# Mutating a minibinder against a Roadblock/LAMTOR2 domain protein

The target is a bacterial Roadblock/LAMTOR2 domain-containing protein.

Target sequence: MQLPGSGNAQALTTLLSSLVERSEAVTALLISREGMCVGKAGSTESLNSTALAALVAGMFAATREVANIVGEEQFSILLQQGEKRHIHISLIGQRYMMVVVFEDYTRIGRVRHEARSIVPDLLRILENRERTRKEDAEDLSVPEFREYALNLIDRIFVVGEEDDASSGSG

Starting binder: GFKHTIIFNSDDDDDPDDDPPIEITVTETPDGVDIDISPNGVDVDKALPAARDVAALARALHRFLESQ

Backbone model:
Amino acid sequence: MQLPGSGNAQALTTLLSSLVERSEAVTALLISREGMCVGKAGSTESLNSTALAALVAGMFAATREVANIVGEEQFSILLQQGEKRHIHISLIGQRYMMVVVFEDYTRIGRVRHEARSIVPDLLRILENRERTRKEDAEDLSVPEFREYALNLIDRIFVVGEEDDASSGSG
Amino acid sequence: GFKHTIIFNSDDDDDPDDDPPIEITVTETPDGVDIDISPNGVDVDKALPAARDVAALARALHRFLESQ
């Protein structure tokens, strides 16, 4: 049976593709707070978007804890500057995160500008998507996602470090 | 190193009556982790554990993307 809303998925991809092209980003993804990747564009063929979406959902949950402490509802923007790759994450509405991966940090201004430019269209499509979903999608606990994501980190990186049987703990 | 910034209430309307956005910056160096919170007056001690969790997730995200 064909799913209603398949046109929404294509529209999301088209908007994300435009963002990638105009900002010269590597990849753009749209991820729900439940950890579902609802759209992606750019260099995505080797990307495990399911695992990526889980990490991003964990970040949503963890930043909500920070927001409570500082008297805010949630983040607006997360910026992460690495050595080679950088990540811009913006909250779209209250339930989605747009993740933009890019390699030249001098482009952060363009990335932010282009990300903002598609927000009205993204919100329109996402509001239509939310109207067709079941109401109980909000039953997931924020602390449960935070703990799940932190546990996933341990499984991913601890397994890789077991071969480095160091006698000294740092 | 890695630098991670959380920005709250980033409103672009440039209203001078609005409070400045809250920014939390976590900078990771070989010597350790520095956490800076602006504007001054936010309770750093209470925010520290949650900010460390976000930084750990951000580091994992970068390493994951590099492995792909």
């Amino acid at each position: 049976m064909q799913l209603p809303g398949s046109g929404n998925a294509q529209a999301l991809t088209t908007l994300l593709s435009s963002l990638v092209e105009r900002s010269e980003a590597v990849t753009a993804l749209l991820i729900s707070r439940e950890g579902m990747c609802v759209g992606k564009a750019g260099s995505t063929e080797s990307l495990n978007s399911t695992a990526l979406a889980a990490l991003v959902a964990g970040m949503f949950a963890a930043t909500r804890e920070v927001a409570n402490i500082v008297g805010e509802e949630q983040f607006s923007i997360l910026l992460q500057q690495g050595e080679k790759r950088h990540i811009h994450i913006s909250l779209i509405g209250q339930r989605y995160m747009m993740v933009v991966v890019f390699e030249d940090y001098t482009r952060i201004g363009r990335v932010r500008h282009e990300a903002r430019s598609i927000v009205p269209d993204l919100l329109r499509i996402l509001e239509n998507r939310e109207r067709t979903r079941k109401e109980d999608a909000e039953d997931l606990s924020v602390p449960e996602f935070r703990e799940y994501a932190l546990n996933l980190i341990d499984r991913i990186f601890v397994v890789g470090e077991e071969d480095d049987a160091s006698s000294g703990s740092g | 190193g890695f630098k991670h910034t959380i920005i709250f209430n980033s409103d672009d309307d440039d209203d001078p009556d609005d409070d400045p956005p809250i920014e939390i910056t976590v900078t990771e160096t070989p010597d350790g982790v520095d956490i800076d919170i602006s504007p001054n007056g936010v309770d750093v001690d209470k925010a520290l554990p949650a900010a460390r969790d976000v930084a750990a997730l951000a580091r994992a995200l970068h390493r994951f993307l590099e492995s792909q």

All structures and binding outcomes here are computed predictions, not measurements.

## Step 1

What does p.Phe64Ile, near the end of the binder's helix, do to binding?

Predicted binding is about the same, so the starting design remains the baseline. The phenylalanine ring rests against target Asn48, Ala51, Leu52 and Leu55, whereas the smaller isoleucine only grazes Ala51 and Leu55. Binder Ala60 picks up contact with target Leu55, which may partly compensate.

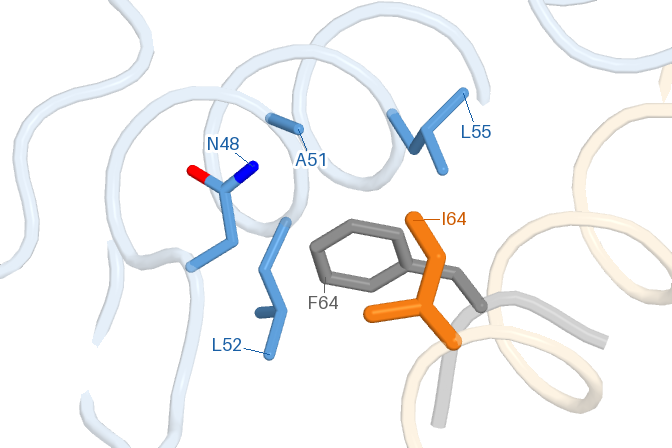
The p.Phe64Ile site, with the old side chain in gray, the new one in orange, and target Asn48, Ala51, Leu52 and Leu55 in blue. Dashes in these pictures mark polar contacts in a single prediction; the text goes by what most predictions agree on, which may be fewer bonds.

## Step 2

How does the neighboring mutation p.Arg63His fare?

It is predicted to leave binding much as it is, and is not kept. Arginine lies against target Phe157, while histidine finds no lasting partner, suggesting that this contact contributes little.

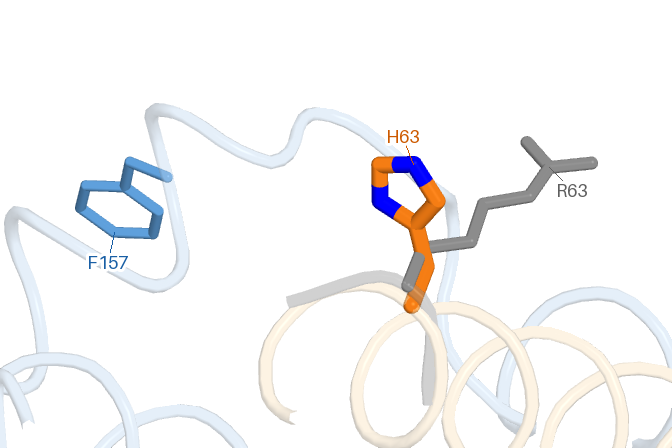
Binder mutation p.Arg63His with target Phe157.

## Step 3

What follows from p.Asp12Leu in the binder's acidic loop?

Modelled binding holds steady, and the baseline stays. Aspartate only brushes target Arg116, and leucine settles against it. The added nonpolar contact may merely make up for removing a negative charge near the arginine.

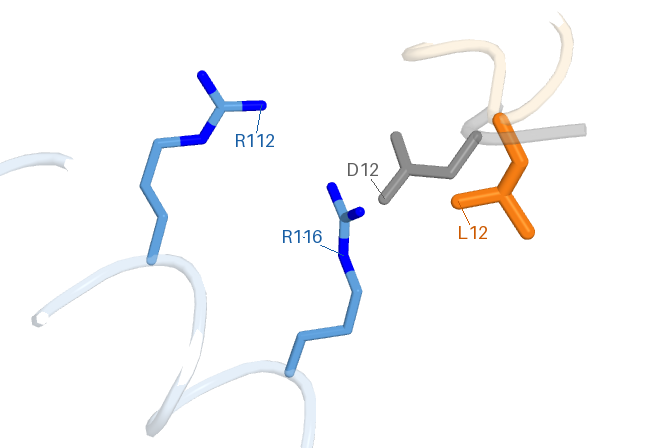
The p.Asp12Leu site with target Arg112 and Arg116.

## Step 4

Does p.Phe64Tyr, which adds a hydroxyl to the ring, alter binding?

No appreciable change is predicted, so phenylalanine stays. Tyrosine trades target Ala51 and Leu55 for Leu47 and hydrogen-bonds to the backbone of Asn48. Binder Gln68 loses its own bond to that backbone, so one bond may simply replace another.

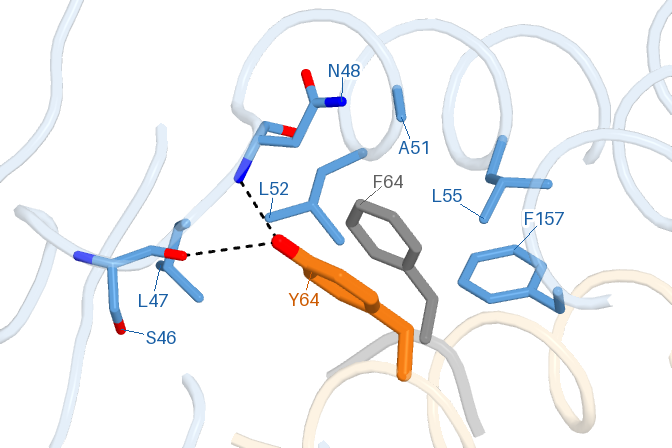
Binder mutation p.Phe64Tyr among target residues including Leu47, Asn48, Leu52 and Leu55.

## Step 5

What is the effect of p.Val42Ile in a binder loop?

The prediction is essentially unchanged, and so is the baseline. Both branched, nonpolar side chains meet target Val70, and the extra carbon reaches no new partner.

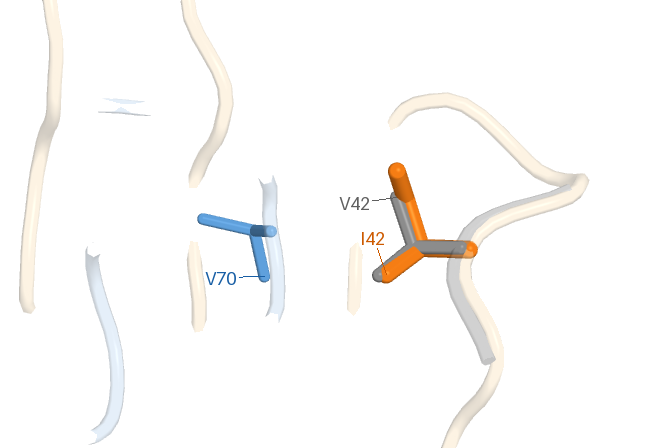
The p.Val42Ile site with target Val70.

## Step 6

What happens with p.Phe2Ile/p.Ala51Asp, in the binder's first strand and helix?

The pair is predicted to be neutral and is set aside. Phenylalanine leans on target Gly82, while isoleucine only skims Gln80 through Gly82. Binder position 51 hardly reaches target Val66 with either side chain. Elsewhere, new hydrogen bonds to target Gln80 may offset one lost to the backbone of Arg85.

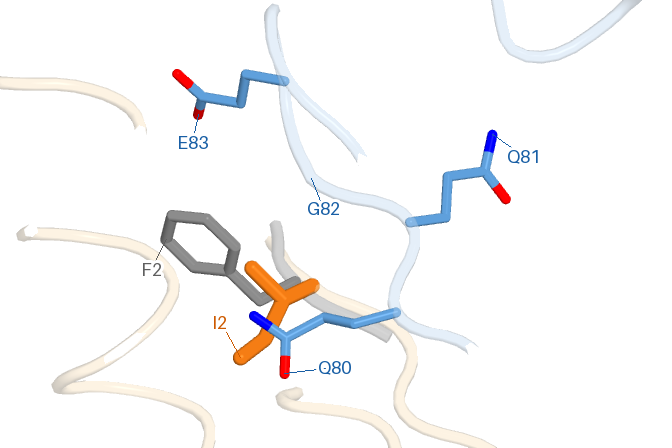
Binder mutation p.Phe2Ile with target Gln80, Gln81, Gly82 and Glu83.

## Step 7

How does binding respond to p.Leu61Ile in the helix?

It stays level in the prediction, and leucine is retained. Isoleucine keeps target Leu52, Leu55 and Val56 and exchanges Ile87 for Met59. This hydrophobic patch appears to accept either shape.

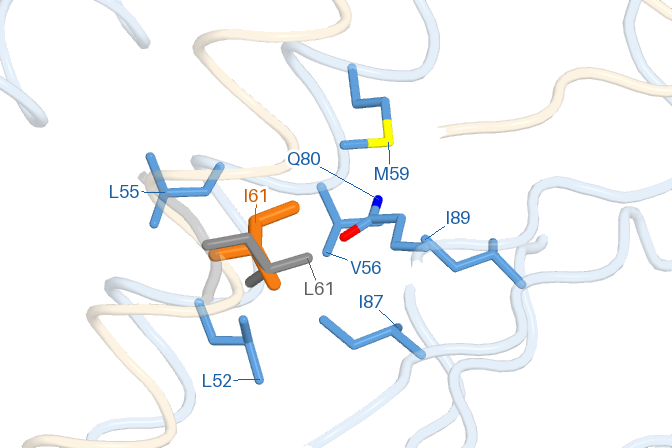
The p.Leu61Ile site with target residues including Leu52, Leu55, Val56, Met59 and Ile87.

## Step 8

What comes of placing an aromatic ring in the helix with p.Asp53Phe?

Computed binding is about the same, and the baseline stands. Aspartate forms a salt bridge with target Arg146 and touches Leu150, whereas phenylalanine rests on Ala62. A few neighboring helix contacts also lapse. The salt bridge seems replaceable.

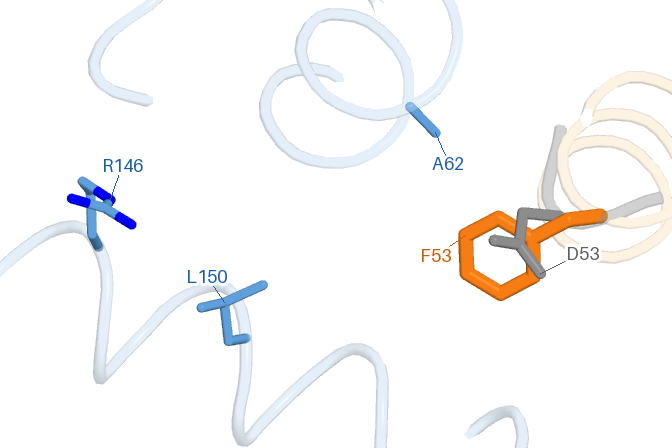
Binder mutation p.Asp53Phe with target Ala62, Arg146 and Leu150.

## Step 9

What does p.Leu57Arg do in the middle of the helix?

It is predicted to boost binding and becomes the baseline. Leucine touches target Gly58 and Met59, plus Ala149, Leu150 and Ile153 near the target's C-terminus. Arginine keeps only Met59, which binder Ala58 now also meets. Binder Asp53 and Ala60 lose their links to target Arg146 and Ile153, respectively.

Arginine's long stem can lie against methionine while its charged tip stays exposed, which may suit an interface that relies less on the C-terminal region. The contacts alone do not explain the gain.

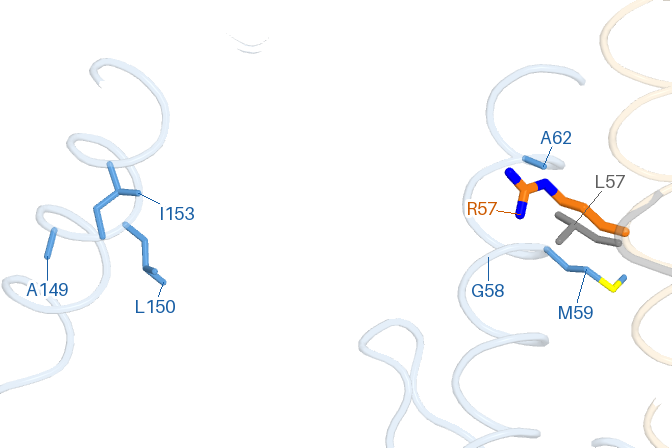
The p.Leu57Arg site with target Gly58, Met59, Ala62, Ala149, Leu150 and Ile153.

## Step 10

Does p.Asn9Asp, just past the first strand, make a difference?

Little difference is predicted, and the mutation is not adopted. Both residues bond to target Ser76 through their backbone, which needs no particular side chain. The binder loop loses contacts with target Arg112 and Arg116 at no apparent cost.

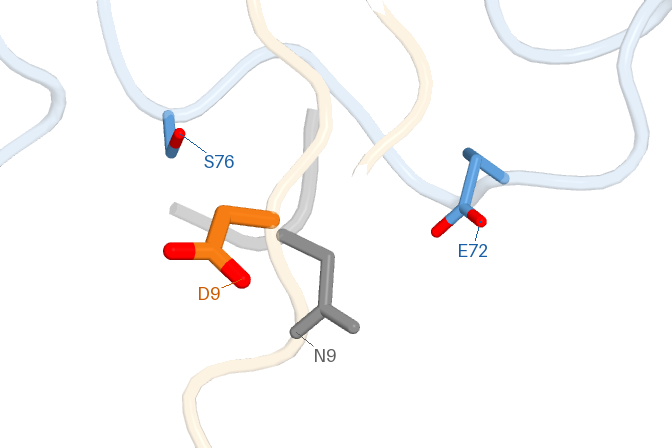
Binder mutation p.Asn9Asp with target Glu72 and Ser76.

## Step 11

How does p.His4Arg/p.Ile22Val, in the first and second strands, turn out?

The pair is predicted to diminish binding and is dropped. Histidine lies against target Leu78 and Gln80, but arginine instead makes a backbone bond with Gln81. The binder shifts, and its Lys3, Thr5 and Ile7 lose backbone bonds to target Gln81, Leu79 and Ser76. Valine preserves isoleucine's contacts with target Val70 and Glu72. Disrupted strand pairing is a plausible cause, though neither mutation is tested alone.

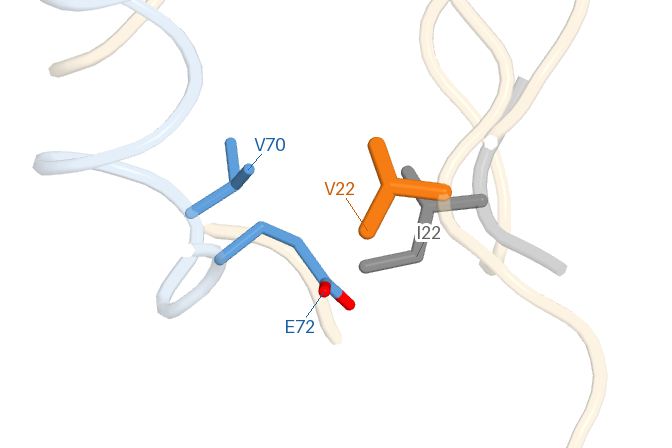
The p.Ile22Val site with target Val70 and Glu72.

## Step 12

What is the result of p.Ala58Asn in the helix?

Predicted binding diminishes, so alanine stays. Alanine fits against target Met59 and Gln80. Asparagine keeps Met59 and hydrogen-bonds to Gln80, but binder Leu61 loses target Val56, and binder Ile22 loses target Glu72. Accommodating a larger, polar group here may cost more than its hydrogen bonds return.

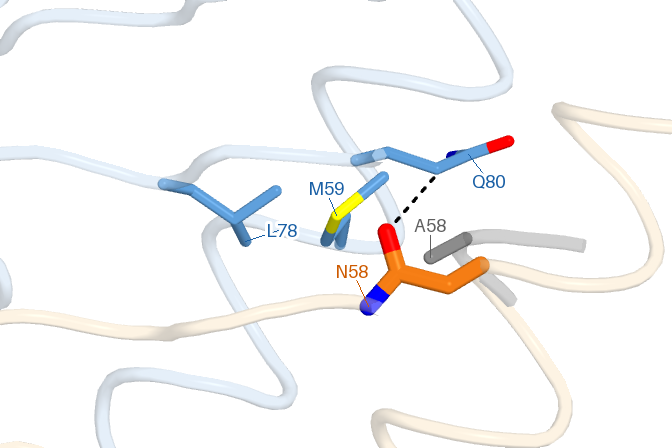
Binder mutation p.Ala58Asn with target Met59, Leu78 and Gln80.

## Step 13

How does the design fare with p.Thr5Met in the first strand?

This mutation is expected to diminish binding and is discarded. Methionine retains the backbone bond to target Leu79 and adds side-chain contact with it, while binder Phe8 loses target Gln74 and the loop loses target Arg112 and Arg116. The contacts give no clear cause, but threonine's beta-branched shape may support the strand better.

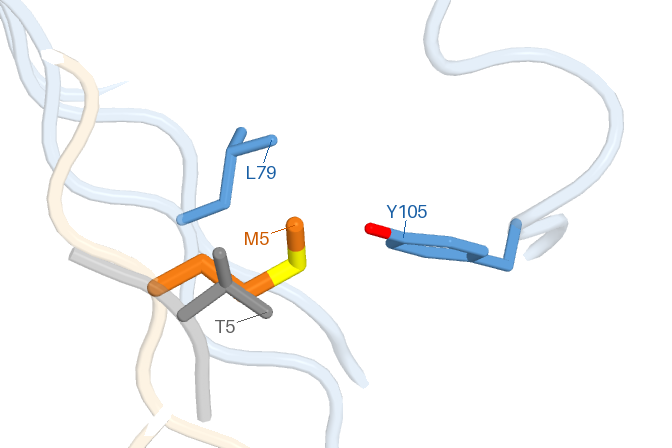
The p.Thr5Met site with target Leu79 and Tyr105.

## Step 14

What happens when p.Ile7Val/p.Ser10Gly trims side chains in the first strand and following loop?

Binding is predicted to stay about level, leaving the baseline in place. Valine preserves the backbone pairing with target Ser76 and Ile77 and still touches Ile77. Glycine gives up serine's hydrogen bond to target Arg112 but keeps the backbone bond to Ser76. The main chain seems to do most of the work here.

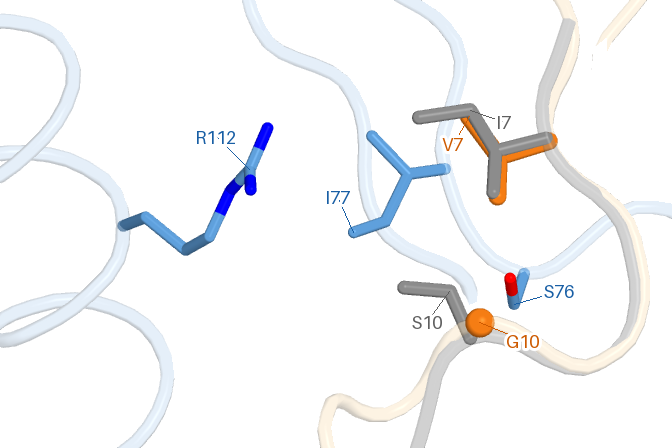
Binder mutations p.Ile7Val/p.Ser10Gly with target Ser76, Ile77 and Arg112.

## Step 15

What does p.Phe2Thr do at the start of the first strand?

It diminishes modelled binding and is not kept. In this baseline, phenylalanine rests on target Gln80, whereas threonine only grazes Gln81, Gly82 and Glu83. Isoleucine also makes scant contact here, yet is tolerated within the pair in step 6, so hydrophobic character may matter more than the ring itself.

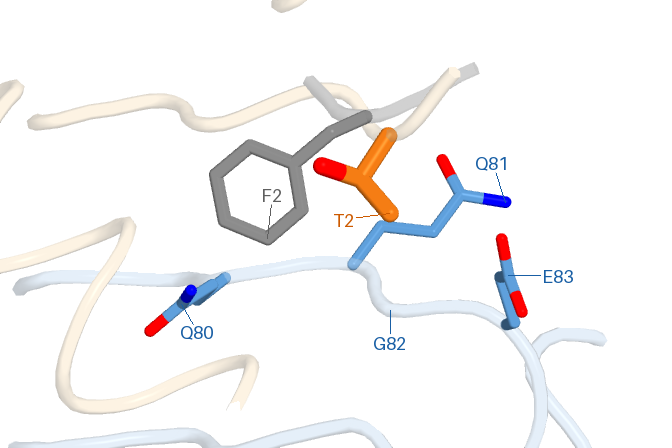
The p.Phe2Thr site with target Gln80, Gln81, Gly82 and Glu83.

## Step 16

What follows from reversing a charge in the helix with p.Asp53Arg?

A boost in binding is predicted, and the mutation joins p.Leu57Arg in the baseline. Aspartate, without its salt bridge since step 9, only brushes target Ala62. Arginine forms a salt bridge with target Glu65, so complementary charge is a likely reason. Binder Gly1 and His4 also gain hydrogen bonds to target Glu83 and Gln80, while the binder helix sheds some nonpolar contact.

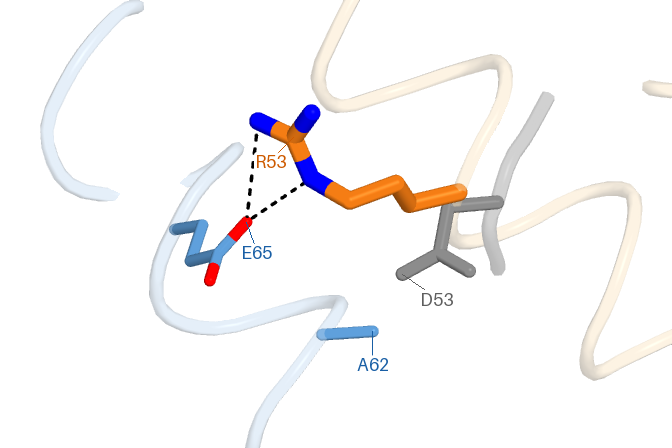
Binder mutation p.Asp53Arg with target Ala62 and Glu65.

## Step 17

How does p.His4Leu/p.Asn9Asp, in the first strand and following loop, affect binding?

Together they are predicted to boost binding, and both are carried forward. Histidine touches target Met59 and hydrogen-bonds to Gln80, whereas leucine nestles against Leu78 and Gln80. Binder position 9 loses its backbone bond to target Ser76 as binder Ile7 gains one, and binder Glu66 approaches the like-charged target Glu83.

Nonpolar packing by leucine may explain the gain, since p.Asn9Asp alone is neutral in step 10. That step uses an earlier baseline, however, so the credit stays with the pair.

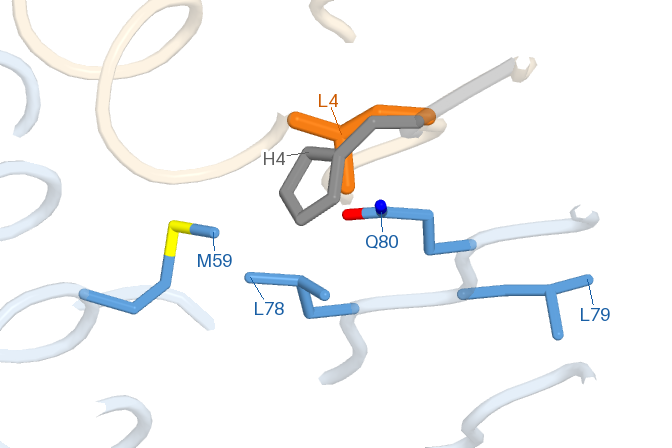
The p.His4Leu site with target Met59, Leu78, Leu79 and Gln80.

## What this target wants from a binder

The best design carries p.His4Leu/p.Asn9Asp/p.Asp53Arg/p.Leu57Arg. Together these mutations are predicted to boost binding greatly over the start, and the interface is modelled with confidence.

Final binder: GFKLTIIFDSDDDDDPDDDPPIEITVTETPDGVDIDISPNGVDVDKALPAARRVAARARALHRFLESQ

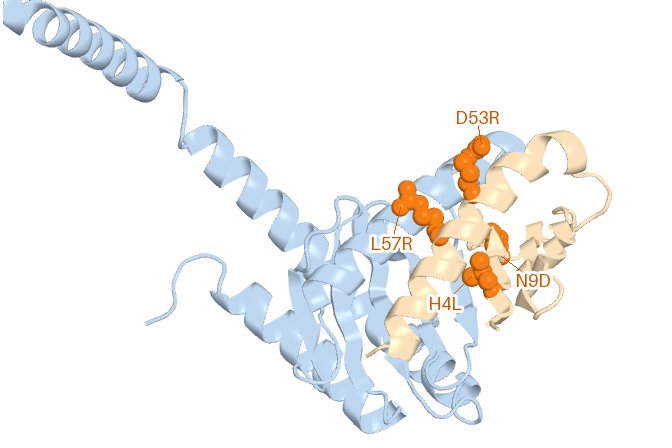
The final complex, with the target in pale blue, the binder in pale orange and side chains that differ from the start as orange spheres.

The predictions favor a binder strand whose Lys3, Thr5 and Ile7 pair through the backbone with the target strand from Ser76 to Gln81. Between them, nonpolar Leu4 and Ile6 cover target Leu78, while binder Phe8 reaches target Val66, Ala67 and Phe75. A hydrophobic residue appears preferable at binder position 2.

Along the binder helix, they favor arginine at 53 opposite target Glu65, arginine at 57 beside target Met59, and a small residue at 58. Hydrophobic side chains at 61, 64 and 65 cover target Leu52, Leu55, Ile87 and Val101, with some freedom of shape at 61 and 64.

They disfavor changes that disturb the strand pairing, as well as threonine at binder position 2, methionine at 5 and asparagine at 58. An added contact or hydrogen bond is not by itself a sign of better predicted binding.